# A minibinder against a DUF2203 domain-containing protein

We begin with a 76-residue minibinder whose three helices rest against a largely helical surface of its target, a DUF2203 domain-containing protein.

Here is the target: MDSFDRYFTEEEANALLEELLPDIELLISTRNRIVEIQPEFDSGLQKALGNGGSHATGELLILMGRIQRLVERIQRTGALVKNLEQGLLDFPAEREGRTVYLCWQYGEPTVAYWHDIDAGFAGRQPL

And here is the starting binder: PTERQRVDEEIQRISAAAARSPEGASPEQARELARLDRRYAELLAEEIVQIGREQGIEAGLRVIAKLVMLILFGVD

The predicted pose of the binder on its target:
Amino acid sequence: MDSFDRYFTEEEANALLEELLPDIELLISTRNRIVEIQPEFDSGLQKALGNGGSHATGELLILMGRIQRLVERIQRTGALVKNLEQGLLDFPAEREGRTVYLCWQYGEPTVAYWHDIDAGFAGRQPL
Amino acid sequence: PTERQRVDEEIQRISAAAARSPEGASPEQARELARLDRRYAELLAEEIVQIGREQGIEAGLRVIAKLVMLILFGVD
Repeated sequence: MDSFDRYFTEEEANALLEELLPDIELLISTRNRIVEIQPEFDSGLQKALGNGGSHATGELLILMGRIQRLVERIQRTGALVKNLEQGLLDFPAEREGRTVYLCWQYGEPTVAYWHDIDAGFAGRQPL
Repeated sequence: PTERQRVDEEIQRISAAAARSPEGASPEQARELARLDRRYAELLAEEIVQIGREQGIEAGLRVIAKLVMLILFGVD
């Protein structure tokens, strides 16, 4: 049985979304910056592990830390970060006696879709 | 709270203050936010290293791999 710390109504999810939007935008832009330097990302990760054995340095480690910080911050609200590239968030909710996700993708004006926990973004339906 | 959490809270406090200003973050606020970003990353790296020392290098590498997978492929 799935259990979450917080369940959202549509209204609660939309209100929280407004608060989270700056963090979501920074999360997406940060992910995009990391991918932009992707050839160096794979090589830099190996070097950072050697350097990171004693101290974090460099732009890559700062960007990865920012991803971790923003994901942790968003998830402390009860929202779930599902995909950084598309900016997907899910909000646990109850619908007709069962747990579902309210679903939002960056660029959509409001939280307007839902899906069963195991259906994912592709299976979402209008509220 | 952990030291990483305290750093996150300070970043939030400065960001909120900057958002109340029509001009956004002052040069001083921007420098402090950059410093705190670096500090957060340093603390995270130290935590991963400590996990590797206590639980073996494979455990530390799994933490990094989970973050890399999230960045490159997402979690659904």

The binder's first helix faces a charged patch, where its Asp8 forms salt bridges with the target's Arg69, Arg73 and Arg76. The second helix lays Tyr40, Ala41 and Leu44 along the target's stretch from Ile62 to Glu72. The third brings aliphatic side chains to the target's Phe41, Leu45, Met64 and Ile67, and the tail makes a backbone hydrogen bond with the target's Lys82.

All the structures and binding effects we will discuss are computed, and none has been tested by experiment. Each mutant is made from, and compared with, the best binder so far, which we call the working design.

Mutant 1. After G52A, the binder is predicted to bind tighter. Position 52, in the second helix, has no lasting contact with the target as either residue, so the interface does not explain the gain. Alanine favors a helix more than glycine does and may steady the fold. We carry G52A forward.

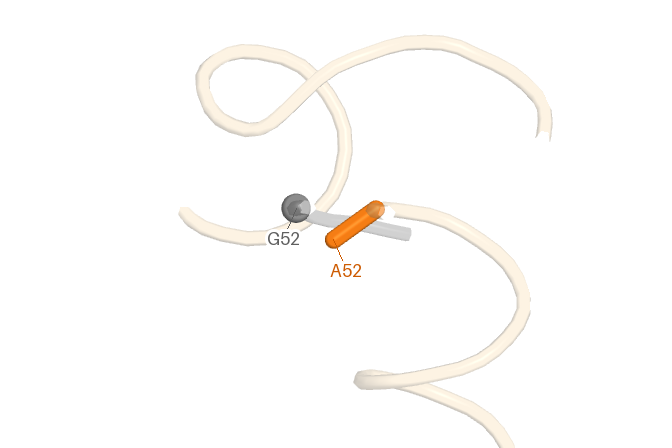
G52A has no target residue near enough to draw; in these close-ups the old side chain is gray, the new one orange and target residues blue. Dashes in these pictures mark polar contacts in a single prediction; the text follows the consensus of the predictions, so the two can differ.

Mutant 2. Introduced into this binder, A41S is a large predicted setback for binding. Ala41 rests against the target's Ile62, whereas serine hydrogen-bonds to the backbone of the target's Leu61 and Ile62. The binder's Asp8 also loses its salt bridge to the target's Arg73. In this setting, the new bonds may not repay the cost of burying a hydroxyl.

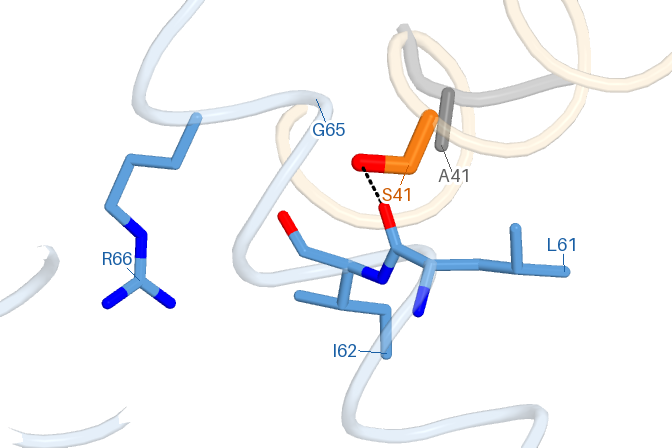
A41S with the target's Leu61, Ile62, Gly65 and Arg66.

Mutant 3. When you put D8F/E23S/Y40F/A59W into the binder, predicted affinity falls sharply, and the model finds no reliable placement. The mutations remove Asp8's charge and the Tyr40 hydroxyl that bonded to the target's Glu72, while positions 23 and 59 had no regular target contact. Either polar loss could matter, but we cannot separate the four changes.

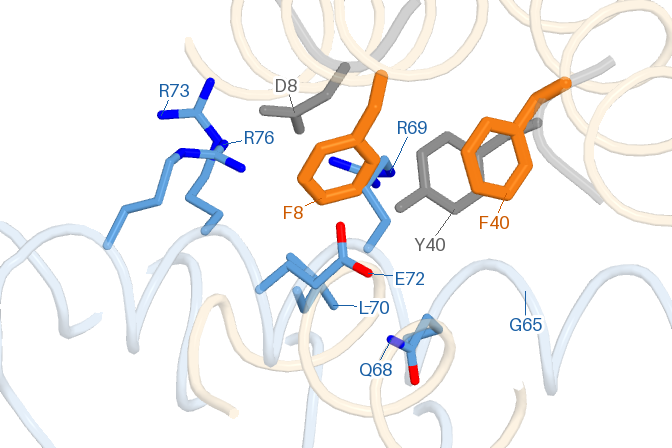
D8F/Y40F, overlaid on the earlier pose, with the target's Gly65, Gln68, Arg69, Glu72, Arg73 and Arg76.

Mutant 4. After Q12E, the binder is expected to bind more loosely. Gln12, in the first helix, leans on the target's Arg73. Glutamate keeps that contact and adds salt bridges to the target's Arg69 and Arg73, but it also sits near the target's Asp23. Repulsion there may offset the attraction.

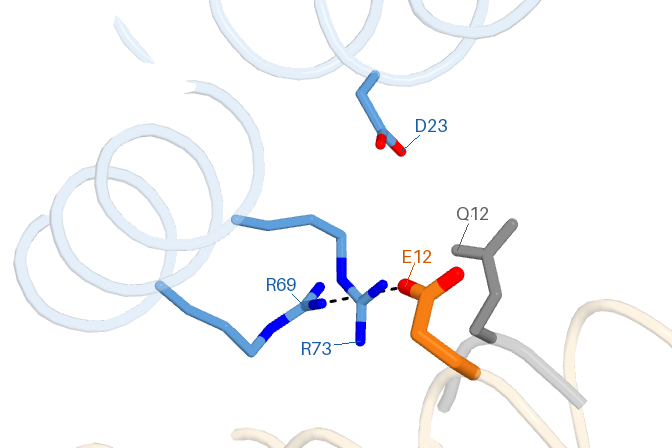
Q12E with the target's Asp23, Arg69 and Arg73.

Mutant 5. Introduced on its own, D8M is a major setback for predicted binding. Methionine cannot make the salt bridges that Asp8 made with the target's arginines, and the complex no longer has a well-defined arrangement. We can infer that this version of the binder relies on that charge as an anchor.

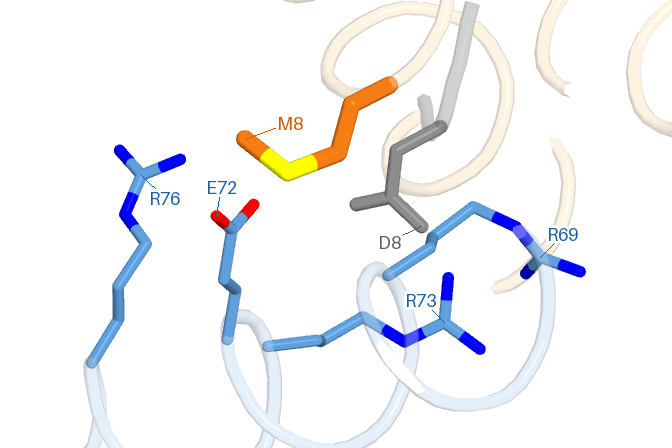
D8M with the target's Arg69, Glu72, Arg73 and Arg76.

Mutant 6. When you put Q12F into the binder, computed affinity falls. Phenylalanine lies against the target's Arg73, just as glutamine did, so the contacts offer no clear explanation. A nonpolar ring may simply suit these charged surroundings less well.

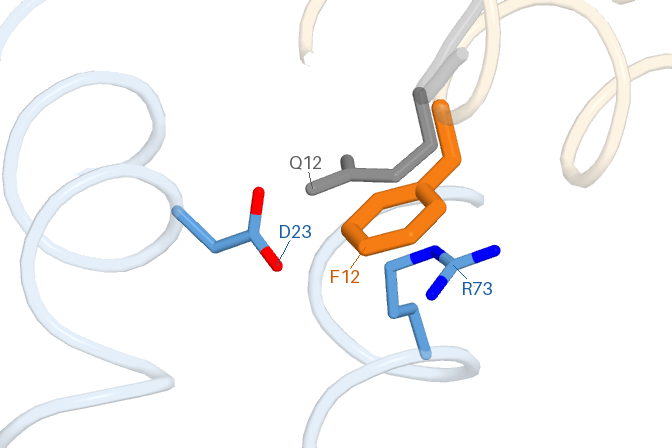
Q12F with the target's Asp23 and Arg73.

Mutant 7. After Y40K/L67V/V75I, the binder is predicted to bind far more loosely, and its position becomes uncertain. Lysine puts a positive charge where Tyr40 lay against the target's Arg69, a plausible source of repulsion. But valine also shortens a side chain that reached the target's Met64, Ile67 and Gln68, and isoleucine enlarges one beside the target's Lys82, so the blame may be shared.

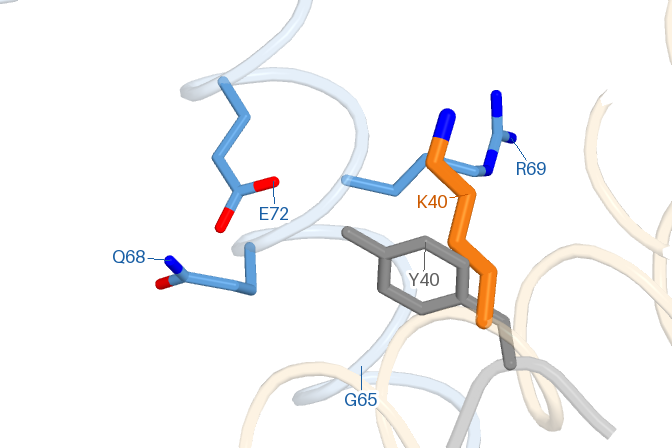
Y40K, overlaid on the earlier pose, with the target's Gly65, Gln68, Arg69 and Glu72.

Mutant 8. Introduced together, D37E/L44F/L72Y/F73K is a predicted improvement for binding. In the second helix, the longer Glu37 gives up contact with the target's Ile62 but bridges to its Arg69 as well as Arg66, and Phe44 stays on the target's Gln68. In the third, Tyr72 trades the target's Phe41 for Val35 and a hydrogen bond to Gln38, while Lys73 gains a backbone hydrogen bond with the target's Asn83. The binder's Leu70 picks up the target's Val81 and Lys82, although its Leu67 and Ile71 lose the target's Ile67. The added polar pairing may be what helps, but no mutation can claim the credit alone. All four join the working design.

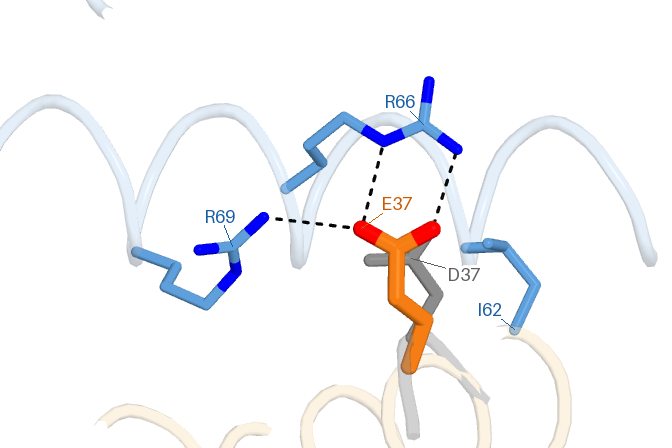
D37E with the target's Ile62, Arg66 and Arg69.

Mutant 9. When you put D8Y/E37D/Y40S/F44N into the binder, modeled affinity drops steeply, and no trustworthy pose emerges. Of the acids facing the target's arginines, Asp8 disappears and Glu37 is shortened. The rings that covered the target's Gln68 give way to small polar groups, so charge pairing and packing probably suffer together.

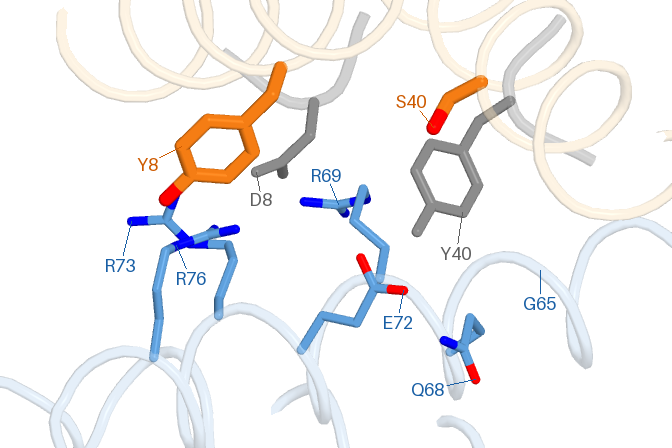
D8Y/Y40S, overlaid on the earlier pose, with the target's Gly65, Gln68, Arg69, Glu72, Arg73 and Arg76.

Mutant 10. After I51L, the binder is expected to bind about as before. Neither residue at this second-helix position keeps a contact with the target, and the two are alike in size and hydrophobicity. We stay with Ile51.

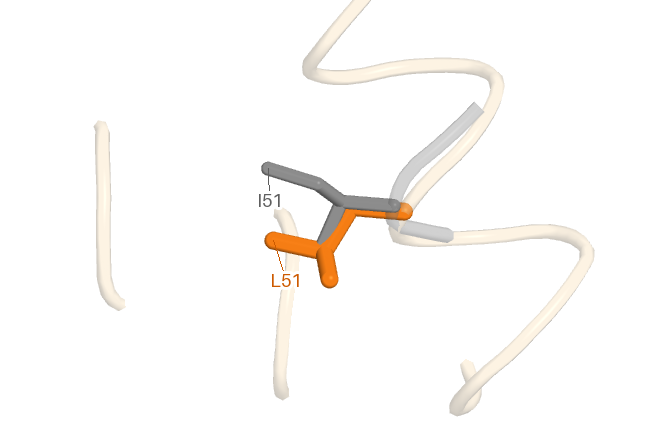
I51L, with no target residue near enough to draw.

Mutant 11. Introduced into this binder, D8F/E37Q/R38A is a severe predicted setback, leaving the binding mode unresolved. Asp8 and Glu37 had paired with the target's Arg66, Arg69, Arg73 and Arg76 between them, and the binder's Arg38 had rested on the target's Ile62. Removing both acids opposite such a positive surface is a plausible cause, though the trimmed arginine may contribute.

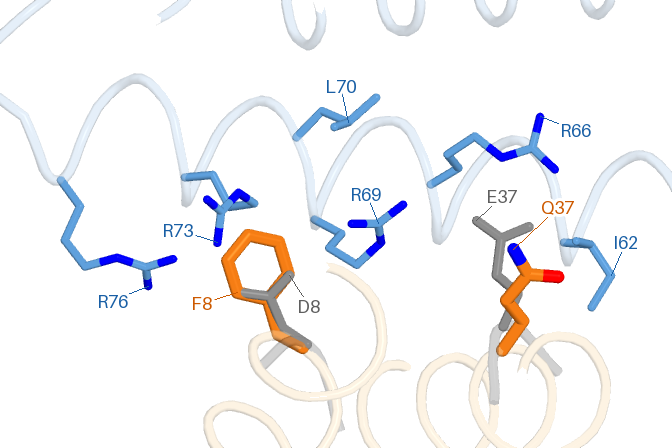
D8F/E37Q, overlaid on the earlier pose, with the target's Ile62, Arg66, Arg69, Arg73 and Arg76.

Mutant 12. When you put Q12E into the current working design, predicted affinity roughly holds. Glutamate again bridges to the target's Arg69 and Arg73 and again approaches its Asp23, while the binder's Asp8 loses its own bridge to Arg73. The gains and costs seem to cancel here, whereas the same mutation hurt in mutant 4. We keep Gln12.

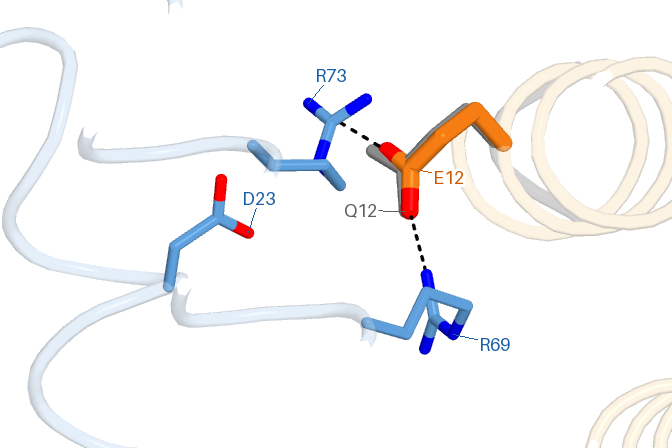
Q12E with the target's Asp23, Arg69 and Arg73.

Mutant 13. After D8Y/I11Q/Y40Q/F44Y, the binder is predicted to bind much more weakly, and we cannot say where it sits. Asp8, Ile11 and Tyr40 all touched the target's Arg69, and Phe44 touched its neighbor Gln68. Stripping an acid, a hydrophobic side chain and a ring from around that arginine may undo the whole patch.

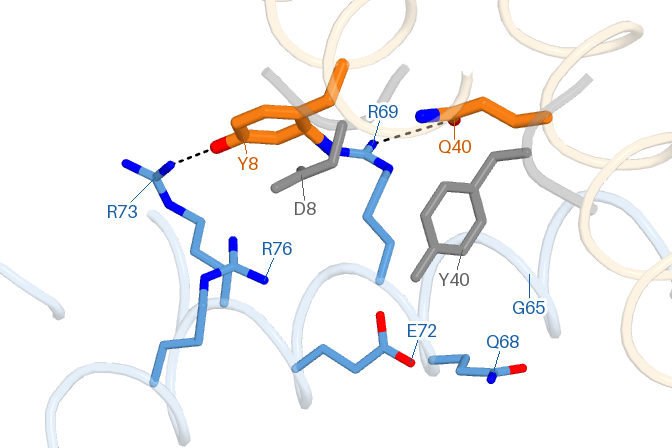
D8Y/Y40Q with the target's Gly65, Gln68, Arg69, Glu72, Arg73 and Arg76.

Mutant 14. Introduced as a set, Q12Y/F44M/L67M is a setback for computed binding. Tyr12 still meets the target's Arg73, and Met67 still meets the target's Met64 and Gln68. Met44 even extends beyond Gln68 to the target's Met64 and Gly65, so the contacts do not account for the loss. Flexible methionines may be costly to hold still, and a ring at position 12 also fared poorly in mutant 6.

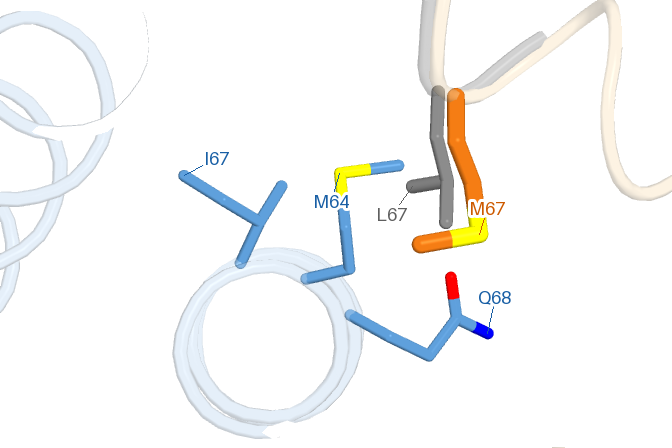
L67M with the target's Met64, Ile67 and Gln68.

Mutant 15. When you put I11F/I71A/Y72W into the binder, predicted affinity falls a long way. Phe11 remains on the target's Arg69. Trp72 loses tyrosine's bond to the target's Gln38, but spreads over its Ile34, Val35 and Phe41 and bonds to its Pro39 backbone. Ala71 retains a backbone hydrogen bond with the target's Arg31, yet loses isoleucine's packing against Arg31, Ile34 and Met64. That gap is a likely culprit, although I71A is not tested alone.

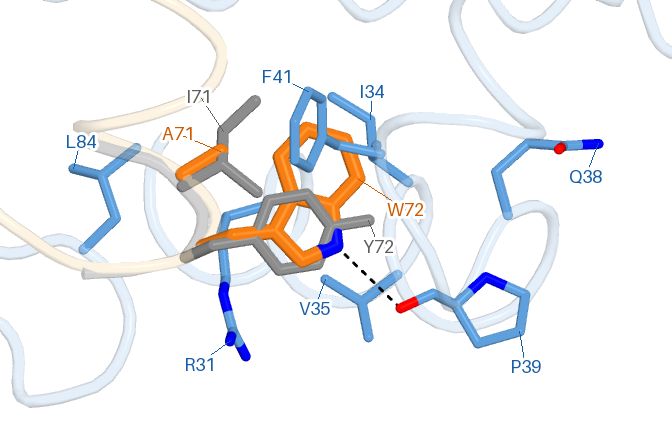
I71A/Y72W with the target's Arg31, Ile34, Val35, Gln38, Pro39 and Phe41.

Mutant 16. After Y40M/L67M/G74A/D76H, the binder is expected to bind far more loosely, with no dependable pose. Methionine at 40 offers neither tyrosine's ring nor its hydrogen bond to the target's Glu72, which may explain much of this. However, the mutations also alter Leu67, which met the target's Met64 and Gln68, and tail residues that only grazed the target's Lys82.

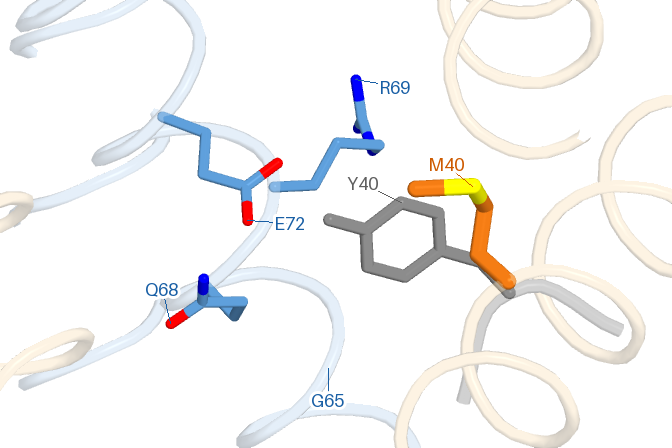
Y40M, overlaid on the earlier pose, with the target's Gly65, Gln68, Arg69 and Glu72.

Mutant 17. Introduced into this binder, I11L/Q12N/F44L is a large setback for modeled binding. Leu11 and Leu44 keep the target's Arg69 and Gln68 as their respective partners, and Asn12 adds hydrogen bonds to the target's Arg69 and Arg73. Nearby, though, Asp8 loses its bridge to the target's Arg73, and Tyr40 loses the target's Gln68. These indirect losses may contribute, but they hardly explain so large a drop.

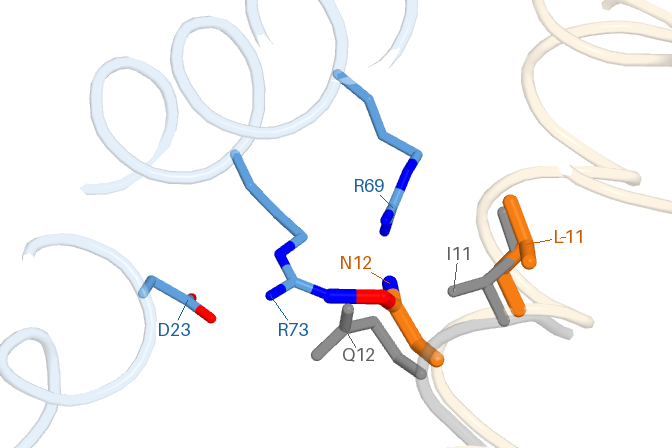
I11L/Q12N with the target's Asp23, Arg69 and Arg73.

Mutant 18. When you put D8M/A41S/G60A into the binder, predicted affinity rises, and the binder shifts on the target. Met8 replaces the aspartate's salt bridges with packing along the target's Arg69, Glu72 and Arg73, whose side chains offer nonpolar stems. Ser41 fits against the target's Ile62 and Gly65 and bonds to its Arg66 backbone, while Ala60, in the third helix, just brushes the target's Leu49. The binder's Glu42 gains the target's Ile62, and Phe44 gains its Met64. In exchange, the binder's Ile11, Gln12 and Glu37 let go of the target's Arg69, Arg73 and Arg66, respectively. Remember that D8M and A41S were each very damaging alone in an earlier design. The shifted pose may accommodate them, but we cannot tell whether that depends on their pairing, on G60A or on the mutations from mutant 8. We carry all three forward.

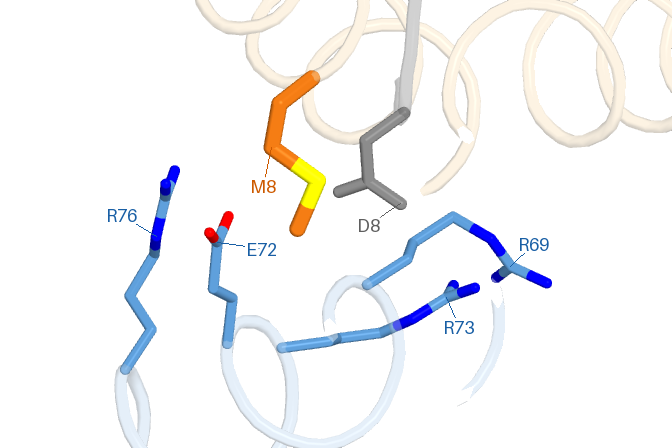
D8M with the target's Arg69, Glu72, Arg73 and Arg76.

Mutant 19. After E37I/A45G/L67F/L70F, the binder is predicted to bind far less tightly, and its placement is unclear. Isoleucine removes Glu37's salt bridge to the target's Arg69, and glycine removes the methyl group that met the target's Leu61 and Ile62. Rings replace Leu67, which lay against the target's Met64, Ile67 and Gln68, and Leu70, which nestled among its Val71, Val81, Lys82 and Leu84. Crowding, lost charge and a looser helix could each play a part.

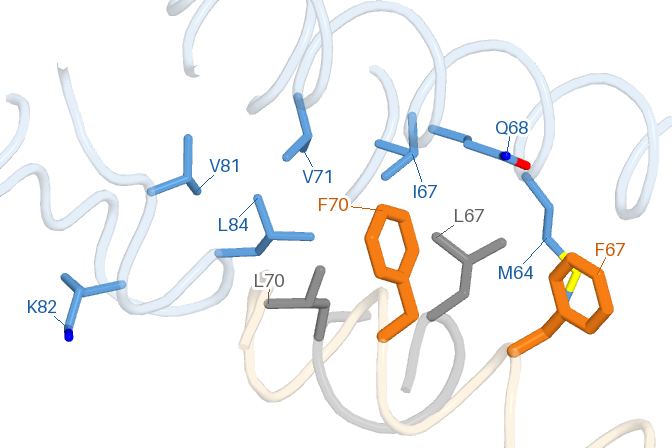
L67F/L70F with the target's Met64, Ile67, Gln68, Val71, Val81, Lys82 and Leu84.

The best design overall is therefore mutant 18, which carries D8M/D37E/A41S/L44F/G52A/G60A/L72Y/F73K. Its interface is modeled with confidence, and it is predicted to bind far better than the starting design.

Here is its sequence: PTERQRVMEEIQRISAAAARSPEGASPEQARELARLERRYSELFAEEIVQIAREQGIEAALRVIAKLVMLIYKGVD

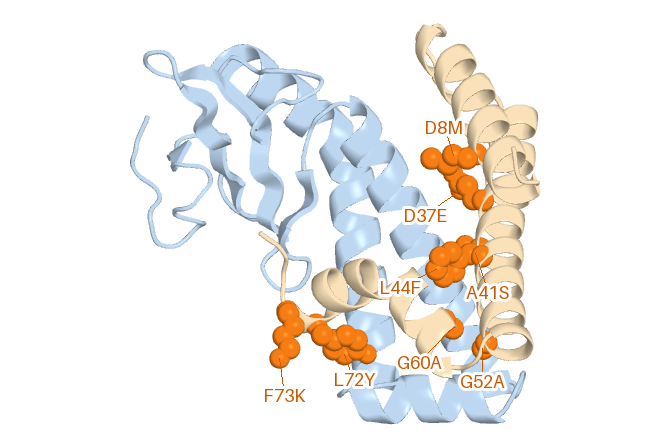
The whole final complex, with the target pale blue, the binder pale orange and the side chains that differ from the start as orange spheres.

So what does this target want from a binder? At the center, the predictions favor tyrosine at 40, lying across the target's Gly65, Gln68 and Arg69 and bonding to its Glu72. Every mutant replacing it fares badly, though always with other mutations present. Around it, the favored design has an acid at 37 for the target's Arg69, a small residue at 41 and phenylalanine at 44. Position 8 depends on context: aspartate suits the target's arginines in the original pose, while methionine, accompanied by Ser41 and Ala60, suits the shifted one.

Along the third helix, the predictions favor leucines at 67 and 70 and isoleucine at 71 for the hydrophobic surface around the target's Ile34, Met64 and Leu84. Tyrosine at 72 combines packing with a hydrogen bond, and backbone hydrogen bonds tie the binder's end to the target's Lys82, Asn83 and Leu84. Alanine is preferred over glycine at 52, away from the interface.

The predictions argue against rings at 8 or 12, an extra acid near the target's Asp23, and combinations that shrink Ile71 or enlarge Leu67 and Leu70. Above all, they favor judging a mutation in its surroundings, since added contacts need not improve predicted binding, and a mutation that hurts alone can belong to a better combination.